The target is a polyketide cyclase / dehydrase and lipid transport protein from Stackebrandtia, or possibly one domain of it.

Target sequence: MTQLDLILETYVHATSESVAGAVSEPGFARELWPLWSVVVSEDRGPLGVRWLLDDARYSGSTEVWVEAVASDACVLHTFVRVDRRGGSVSAWRRRRVRDRMVKTLWRFKDDVEGRVAHSGG

Starting binder: MSAEEALELIGQQLAKLLLDDPDFQQFILRFKVPDDDDDDLSEYIVVVTRSRSKDRASVHVYEKQ

Here is the predicted structure of the unmutated complex.
Amino acid sequence: MTQLDLILETYVHATSESVAGAVSEPGFARELWPLWSVVVSEDRGPLGVRWLLDDARYSGSTEVWVEAVASDACVLHTFVRVDRRGGSVSAWRRRRVRDRMVKTLWRFKDDVEGRVAHSGG
Amino acid sequence: MSAEEALELIGQQLAKLLLDDPDFQQFILRFKVPDDDDDDLSEYIVVVTRSRSKDRASVHVYEKQ
């Protein structure tokens, strides 16, 4: 059973290759989860990335999964499954993590879509 | 009326709701629709997204293969 369990979906009007490349950039996880130092546990290429969190205060995993819905459109699925060691995750903490992710993923969507629009239409 | 046409109409209504409330930026909905053939279900994804200018919304209906 996971104390903090979040799932978010984000539509990105871009190819799965563009989205997968962008989620693999070093700053992506840091922007999404500034509270945690996650380490890539599995790079799934065009399907996404899995990260592991294992520090003194938190343990668990995060993941993004890139679902191609058309040749130029994806739904990006973002997962968080994290436990606080020796305690629990408050409803307030959960909301702040979720709100940060929503804002950051929207900005990510805009950035990726802006790159595609400029590079060739 | 086809499923795609019905889902487009649903998406347009959701676009009106989205534009009425500035807190909404996007809706993503999944529909499993019975196929006339066999027991298979067709999956559709309806995406309603606020434009960068924030005064319009786009509607996309995708049939998942």

All structures and outcomes below are computed predictions, not experimental measurements.

Round 1 edits the binder with T to R at position 49, R to E at position 52 and Y to F at position 62. Together they appear to impair predicted binding severely, and no reliable bound structure emerges. In the starting design, binder loop residue R52 forms a salt bridge with target D110, and binder Y62 hydrogen bonds to target Y11. Reversing that charge and removing that hydroxyl are both plausible costs.

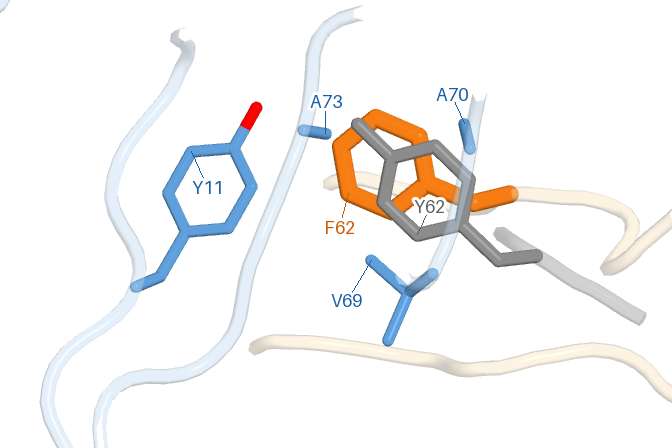
Y to F at binder position 62, with the old side chain gray, the new one orange, and target Y11, V69, A70 and A73 blue. These views use one predicted model apiece and draw its polar contacts as dashes; a bond that most other predictions lack is treated as absent in the text.

Round 2 returns to the start for Q to F at position 25, Q to N at position 26 and I to V at position 45. Predicted affinity goes up, making this the parent sequence. Binder F25 lies against target V102 as well as W106. The shorter N26 gives up some packing but hydrogen bonds to the target backbone at E9 in addition to Y11, while binder V45 still meets target V69. Either the added hydrophobic contact or the backbone pairing could explain the gain.

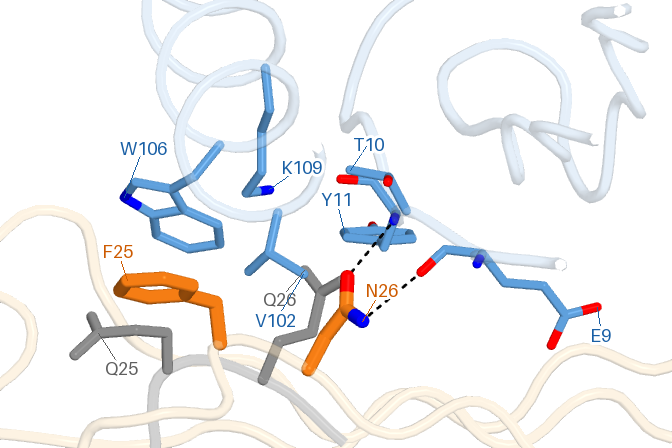
Q to N at position 26 and Q to F at position 25, with target E9, Y11, V102 and W106.

Round 3 makes N to S at position 26, R to Y at position 52 and Y to V at position 62. Computed against the parent sequence, the outcome is strongly negative. Binder Y52 trades the salt bridge for contact with target K103 and W106, and the small V62 loses the hydrogen bond to target Y11 and the reach to target A70 and A73. The binder shifts, taking its I28 off target Y11, and new contacts elsewhere apparently fail to compensate.

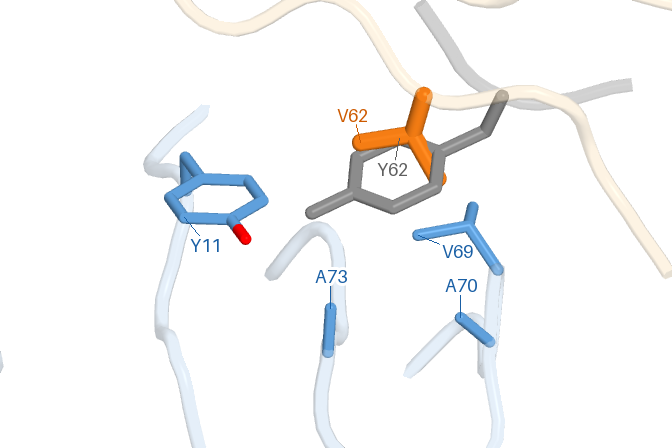
Y to V at position 62, with target Y11, V69, A70 and A73.

Round 4 adds V to A at position 45, R to E at position 52 and K to T at position 54. Binding is expected to be much weaker. The binder cannot be placed reliably, but the old contacts suggest why: glutamate would face the like charge of target D110, and the shorter side chains offer less to target V69 and W106.

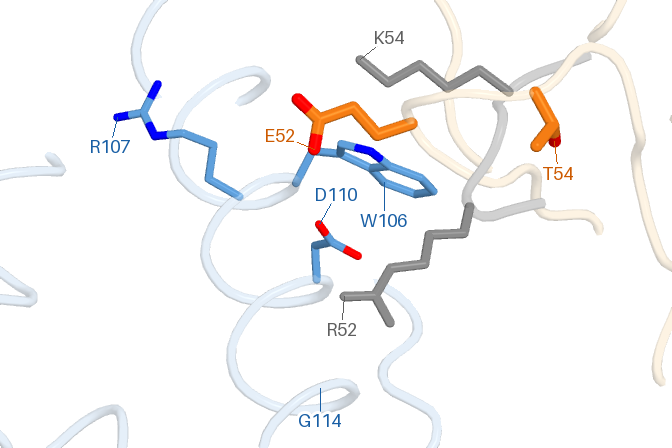
R to E at position 52 and K to T at position 54, overlaid on the parent pose near target W106 and D110.

Round 5 brings F to N at position 25, T to V at position 49 and K to R at position 54. These appear to improve predicted binding, and all join the parent sequence. Valine replaces threonine's hydroxyl with a methyl and touches target W106 as well as Y11, plausibly a better match for aromatic rings. Binder N25 keeps target W106 but loses V102, and binder R54 has no lasting contact, so the phenylalanine seems dispensable.

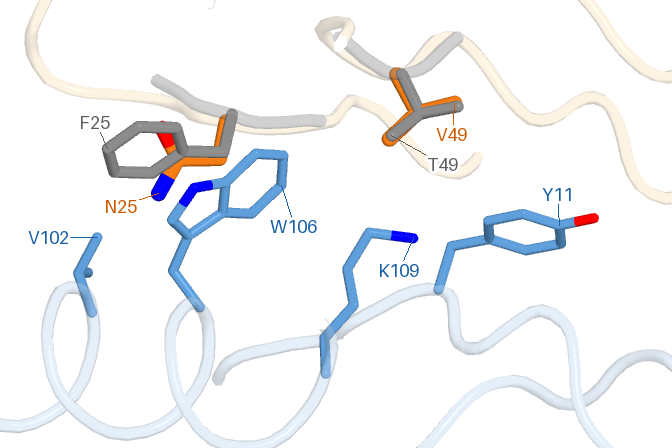
T to V at position 49 and F to N at position 25, with target Y11, V102, W106 and K109.

Round 6 tries L to E at position 17, N to Q at position 26 and K to L at position 64. Predicted affinity stays about the same, and the parent sequence is retained. Position 17, in the binder's helix, engages the target in neither form. Binder Q26 preserves the backbone hydrogen bonds, and L64 exchanges a salt bridge to target E67 for contact with target V69. Gains may be cancelling losses, which include the salt bridge from binder D23 to target R95.

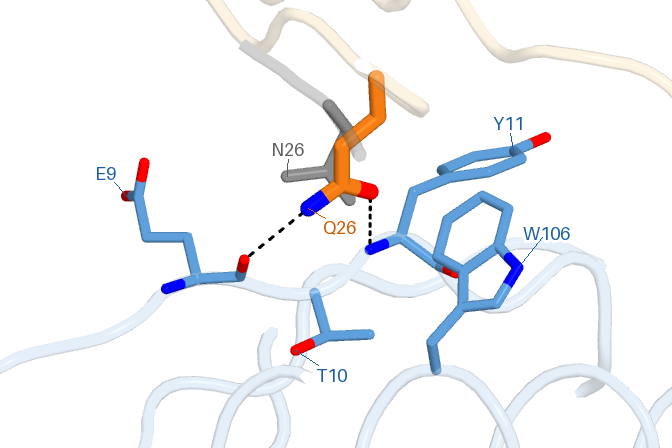
N to Q at position 26, with target E9, T10, Y11 and W106.

Round 7 combines D to L at position 23, I to T at position 28 and K to R at position 64. The computed outcome is strongly negative. Leucine loses binder D23's salt bridge to target R95 and its backbone hydrogen bond with target R98. Binder I28, on the first strand, covers target E9, Y11 and V75, whereas threonine reaches only E9. Binder R64 still pairs with target E67, making the other edits likelier causes.

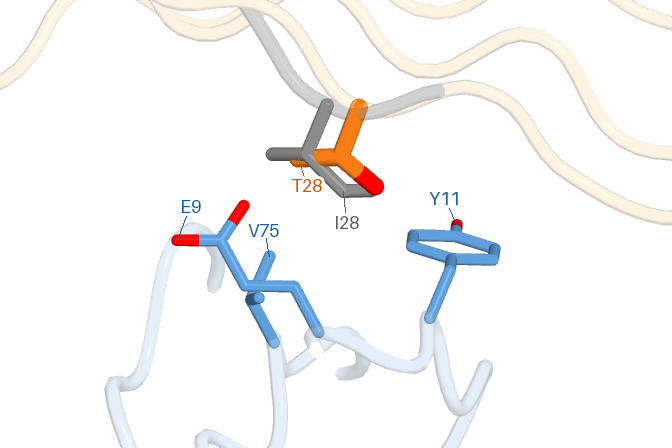
I to T at position 28, with target E9, Y11 and V75.

Round 8 adds N to Y at position 26, V to I at position 49 and Y to F at position 62, which should make modelled binding much weaker. Each edit gives up something at target Y11: a hydrogen bond to its backbone from position 26, packing from 49 and a hydrogen bond from 62. Binder H60 loses it too. Although F62 retains its ring contacts, the looser hold on target Y11 may be the problem.

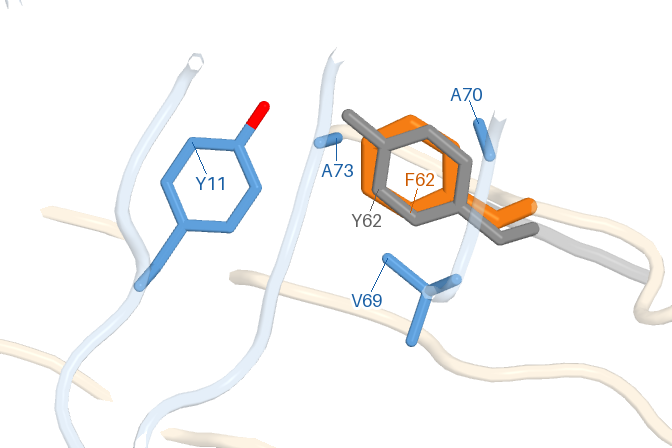
Y to F at position 62, with target Y11, V69, A70 and A73.

Round 9 makes R to I at position 30, V to Y at position 47 and R to K at position 52. These appear to impair predicted binding badly, leaving no trustworthy pose. Isoleucine cannot reproduce binder R30's salt bridges to target E9 and E67, and tyrosine may be too bulky where binder V47 meets target Y11.

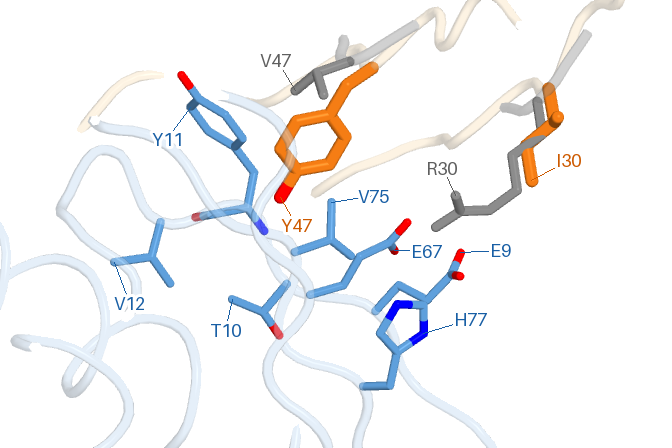
R to I at position 30 and V to Y at position 47, overlaid on the parent pose near target E9, Y11 and E67.

Round 10 tries F to I at position 24, R to K at position 30 and Y to L at position 62. Predicted affinity goes down sharply. Binder K30 pairs with target E67 but no longer E9, and binder L62 only grazes target Y11 and V69. Position 24 has little contact to lose, so the missing tyrosine is a stronger suspect, though the salt bridge to target R95 also disappears.

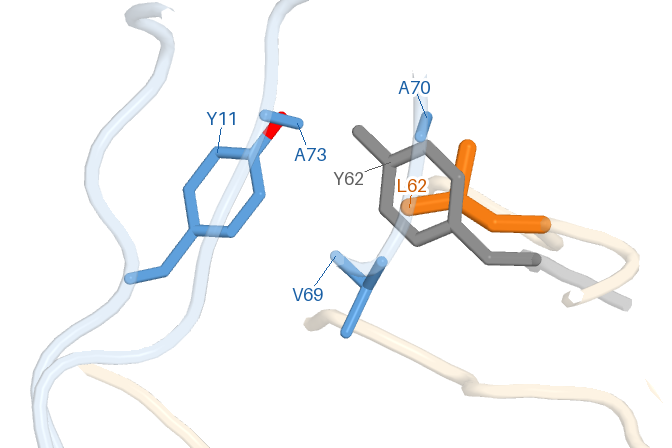
Y to L at position 62, with target Y11, V69, A70 and A73.

Round 11 combines F to L at position 24, I to F at position 28 and V to A at position 45. The computed result is far below the parent sequence, with no dependable structure. A rigid ring may not fit where binder I28 sits against the target's strands, and alanine may fall short of target V69.

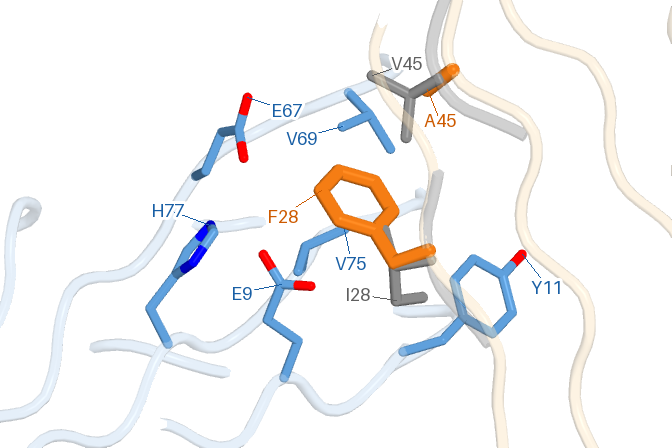
I to F at position 28 and V to A at position 45, overlaid on the parent pose near target E9, Y11, V69 and V75.

Round 12 adds I to Y at position 28, R to H at position 30 and V to L at position 49. Binding is expected to be far weaker, and the pose is uncertain. Larger side chains at 28 and 49 could crowd target Y11, while histidine, short and mostly neutral, is probably a poor partner for target E9 and E67.

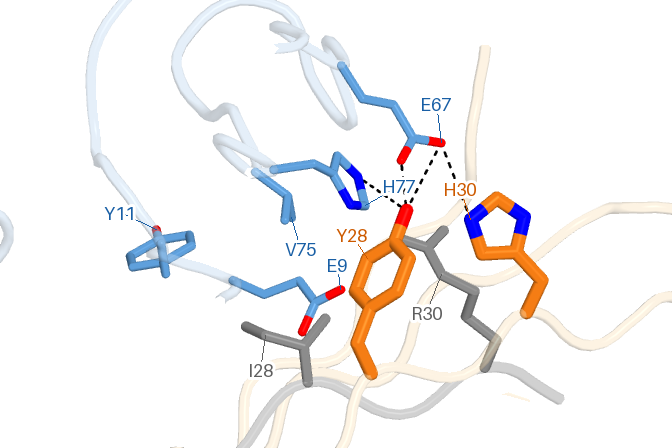
I to Y at position 28 and R to H at position 30, with target E9, Y11, E67, V75 and H77.

Round 13 brings I to N at position 28, V to Y at position 47 and V to M at position 49. These appear to impair predicted binding greatly, and the new contacts cannot be trusted. All three parent residues rest on target Y11, so adding polarity and bulk plausibly disrupts a close hydrophobic fit.

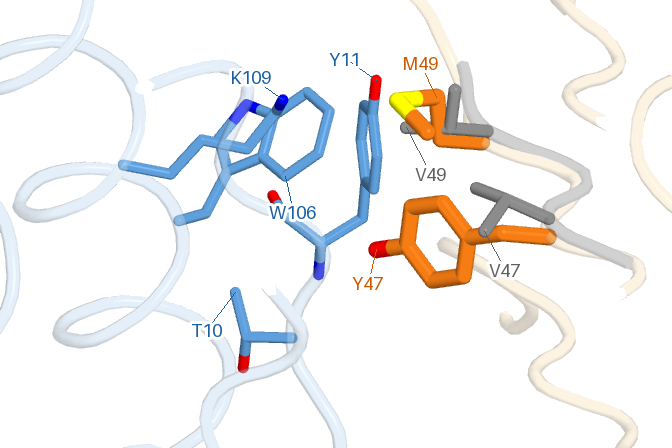
V to M at position 49 and V to Y at position 47, overlaid on the parent pose near target Y11 and W106.

Round 14 makes F to W at position 24, V to L at position 47 and R to A at position 52. Predicted affinity falls steeply. Positions 24 and 52 lose only marginal contacts. Binder L47 still touches target Y11, but binder Y62 stops packing against it. Leucine may disturb its neighbour, though these modest changes do not fully explain the drop.

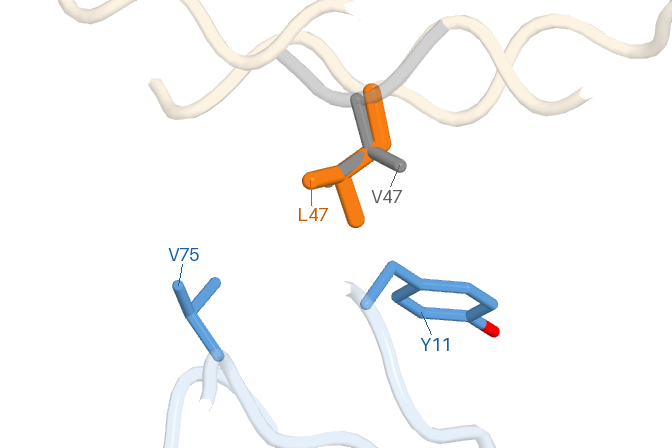
V to L at position 47, with target Y11 and V75.

Round 15 tries R to K at position 50, R to K at position 54 and K to L at position 64. The computed outcome is positive, and this becomes the parent sequence. The restored K54 rests on target W106, which binder K50 now only brushes. Binder L64 again swaps the salt bridge with target E67 for hydrophobic contact with target V69. Since that edit also appears in the neutral round 6, it cannot take sole credit. Binder R30 loses its salt bridge to target E9, which suggests that pairing is optional.

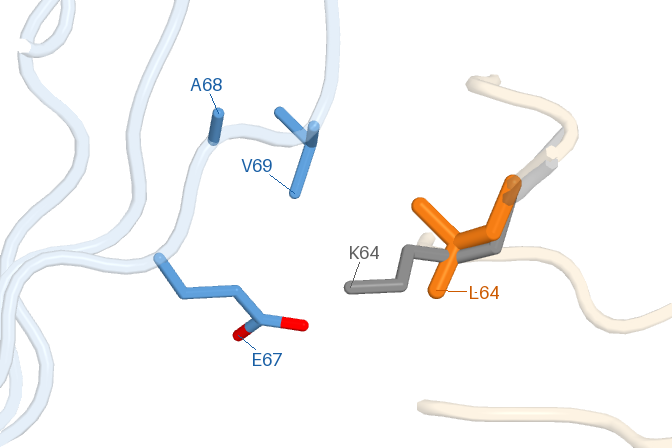
K to L at position 64, with target E67, A68 and V69.

Round 16 adds D to E at position 23, V to N at position 47 and S to I at position 51, which should make modelled binding much weaker. No convincing pose emerges. Asparagine would put a polar amide against the ring of target Y11, and the longer glutamate may alter how the binder's loop meets target R95 and R98.

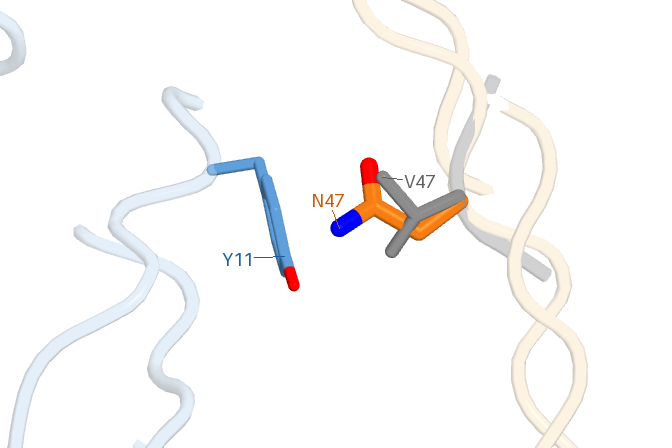
V to N at position 47, overlaid on the parent pose beside target Y11.

Round 17 combines V to T at position 47, K to M at position 50 and R to K at position 52. These appear to impair predicted binding severely, with no reliable structure to explain it. Threonine keeps valine's shape and lysine keeps arginine's charge, so a nonpolar surface at target Y11 or arginine's particular geometry at target D110 may matter.

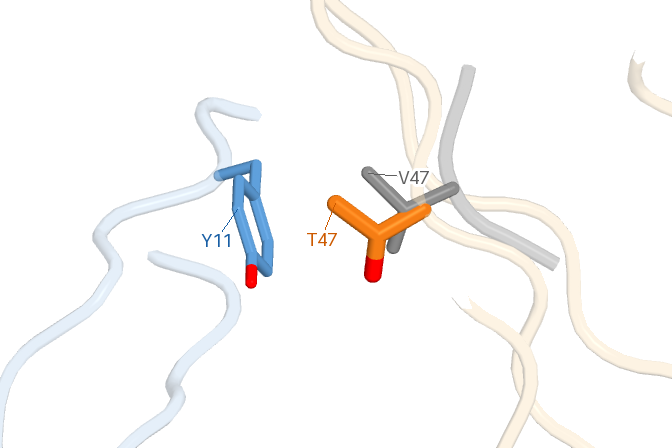
V to T at position 47, overlaid on the parent pose beside target Y11.

Round 18 makes D to E at position 23, R to E at position 52 and H to L at position 60. Predicted affinity goes far down. Binder E23 keeps the salt bridge to target R95 but loses the backbone hydrogen bond with target R98, and binder L60 still contacts target Y11. Binder E52 sits close to target D110, and this switch from attraction to repulsion is the likeliest cause.

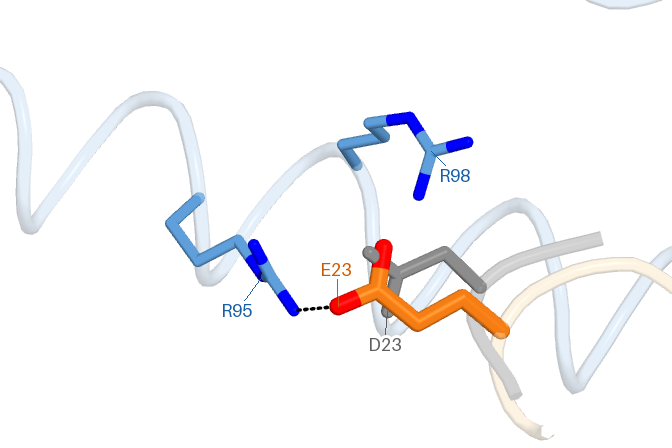
D to E at position 23, with target R95 and R98.

Round 19 tries N to G at position 25, R to H at position 52 and Y to M at position 62. The computed outcome is strongly negative, and the binder's placement is uncertain. Glycine has no side chain for target W106, histidine is unlikely to sustain the salt bridge to target D110, and methionine lacks the ring and hydroxyl that meet target Y11.

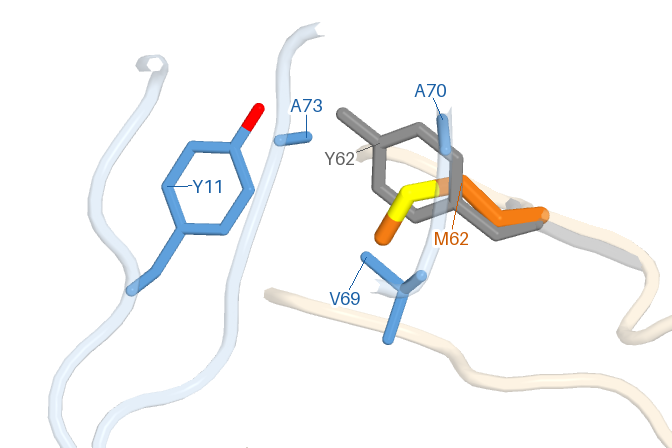
Y to M at position 62, overlaid on the parent pose near target Y11, V69, A70 and A73.

The best design comes from round 15 and is predicted to bind far better than the start. Its net edits are Q to N at positions 25 and 26, I to V at position 45, T to V at position 49, R to K at position 50 and K to L at position 64.

Final binder: MSAEEALELIGQQLAKLLLDDPDFNNFILRFKVPDDDDDDLSEYVVVVVKSRSKDRASVHVYELQ

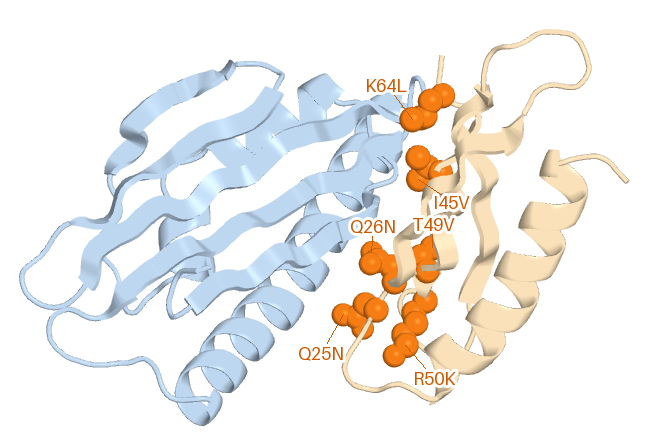
The final complex, with the target pale blue, the binder pale orange and side chains that differ from the start as orange spheres.

Because edits always come in groups, preferences at single positions are inferences. Above all, the predictions favor a close fit around target Y11, built from compact hydrophobic side chains at binder I28, V47 and V49, with H60 alongside and Y62 supplying both ring and hydroxyl. They also favor an amide at binder position 26 for the target's backbone, binder V45 and L64 against target V69, and binder N25 and K54 against target W106. Complementary charges complete the site: binder D23 with target R95, binder R30 with target E67, and binder R52 with target D110.

Binder positions 25, 50, 54 and 64 allow some variation. The predictions disfavor extra bulk or polarity at 28 and 47, anything larger than valine at 49, alanine at 45 and a negative charge at 52. Every variant replacing binder D23, R30, R52 or Y62 is predicted to bind far worse, even when the substitute is a close chemical relative.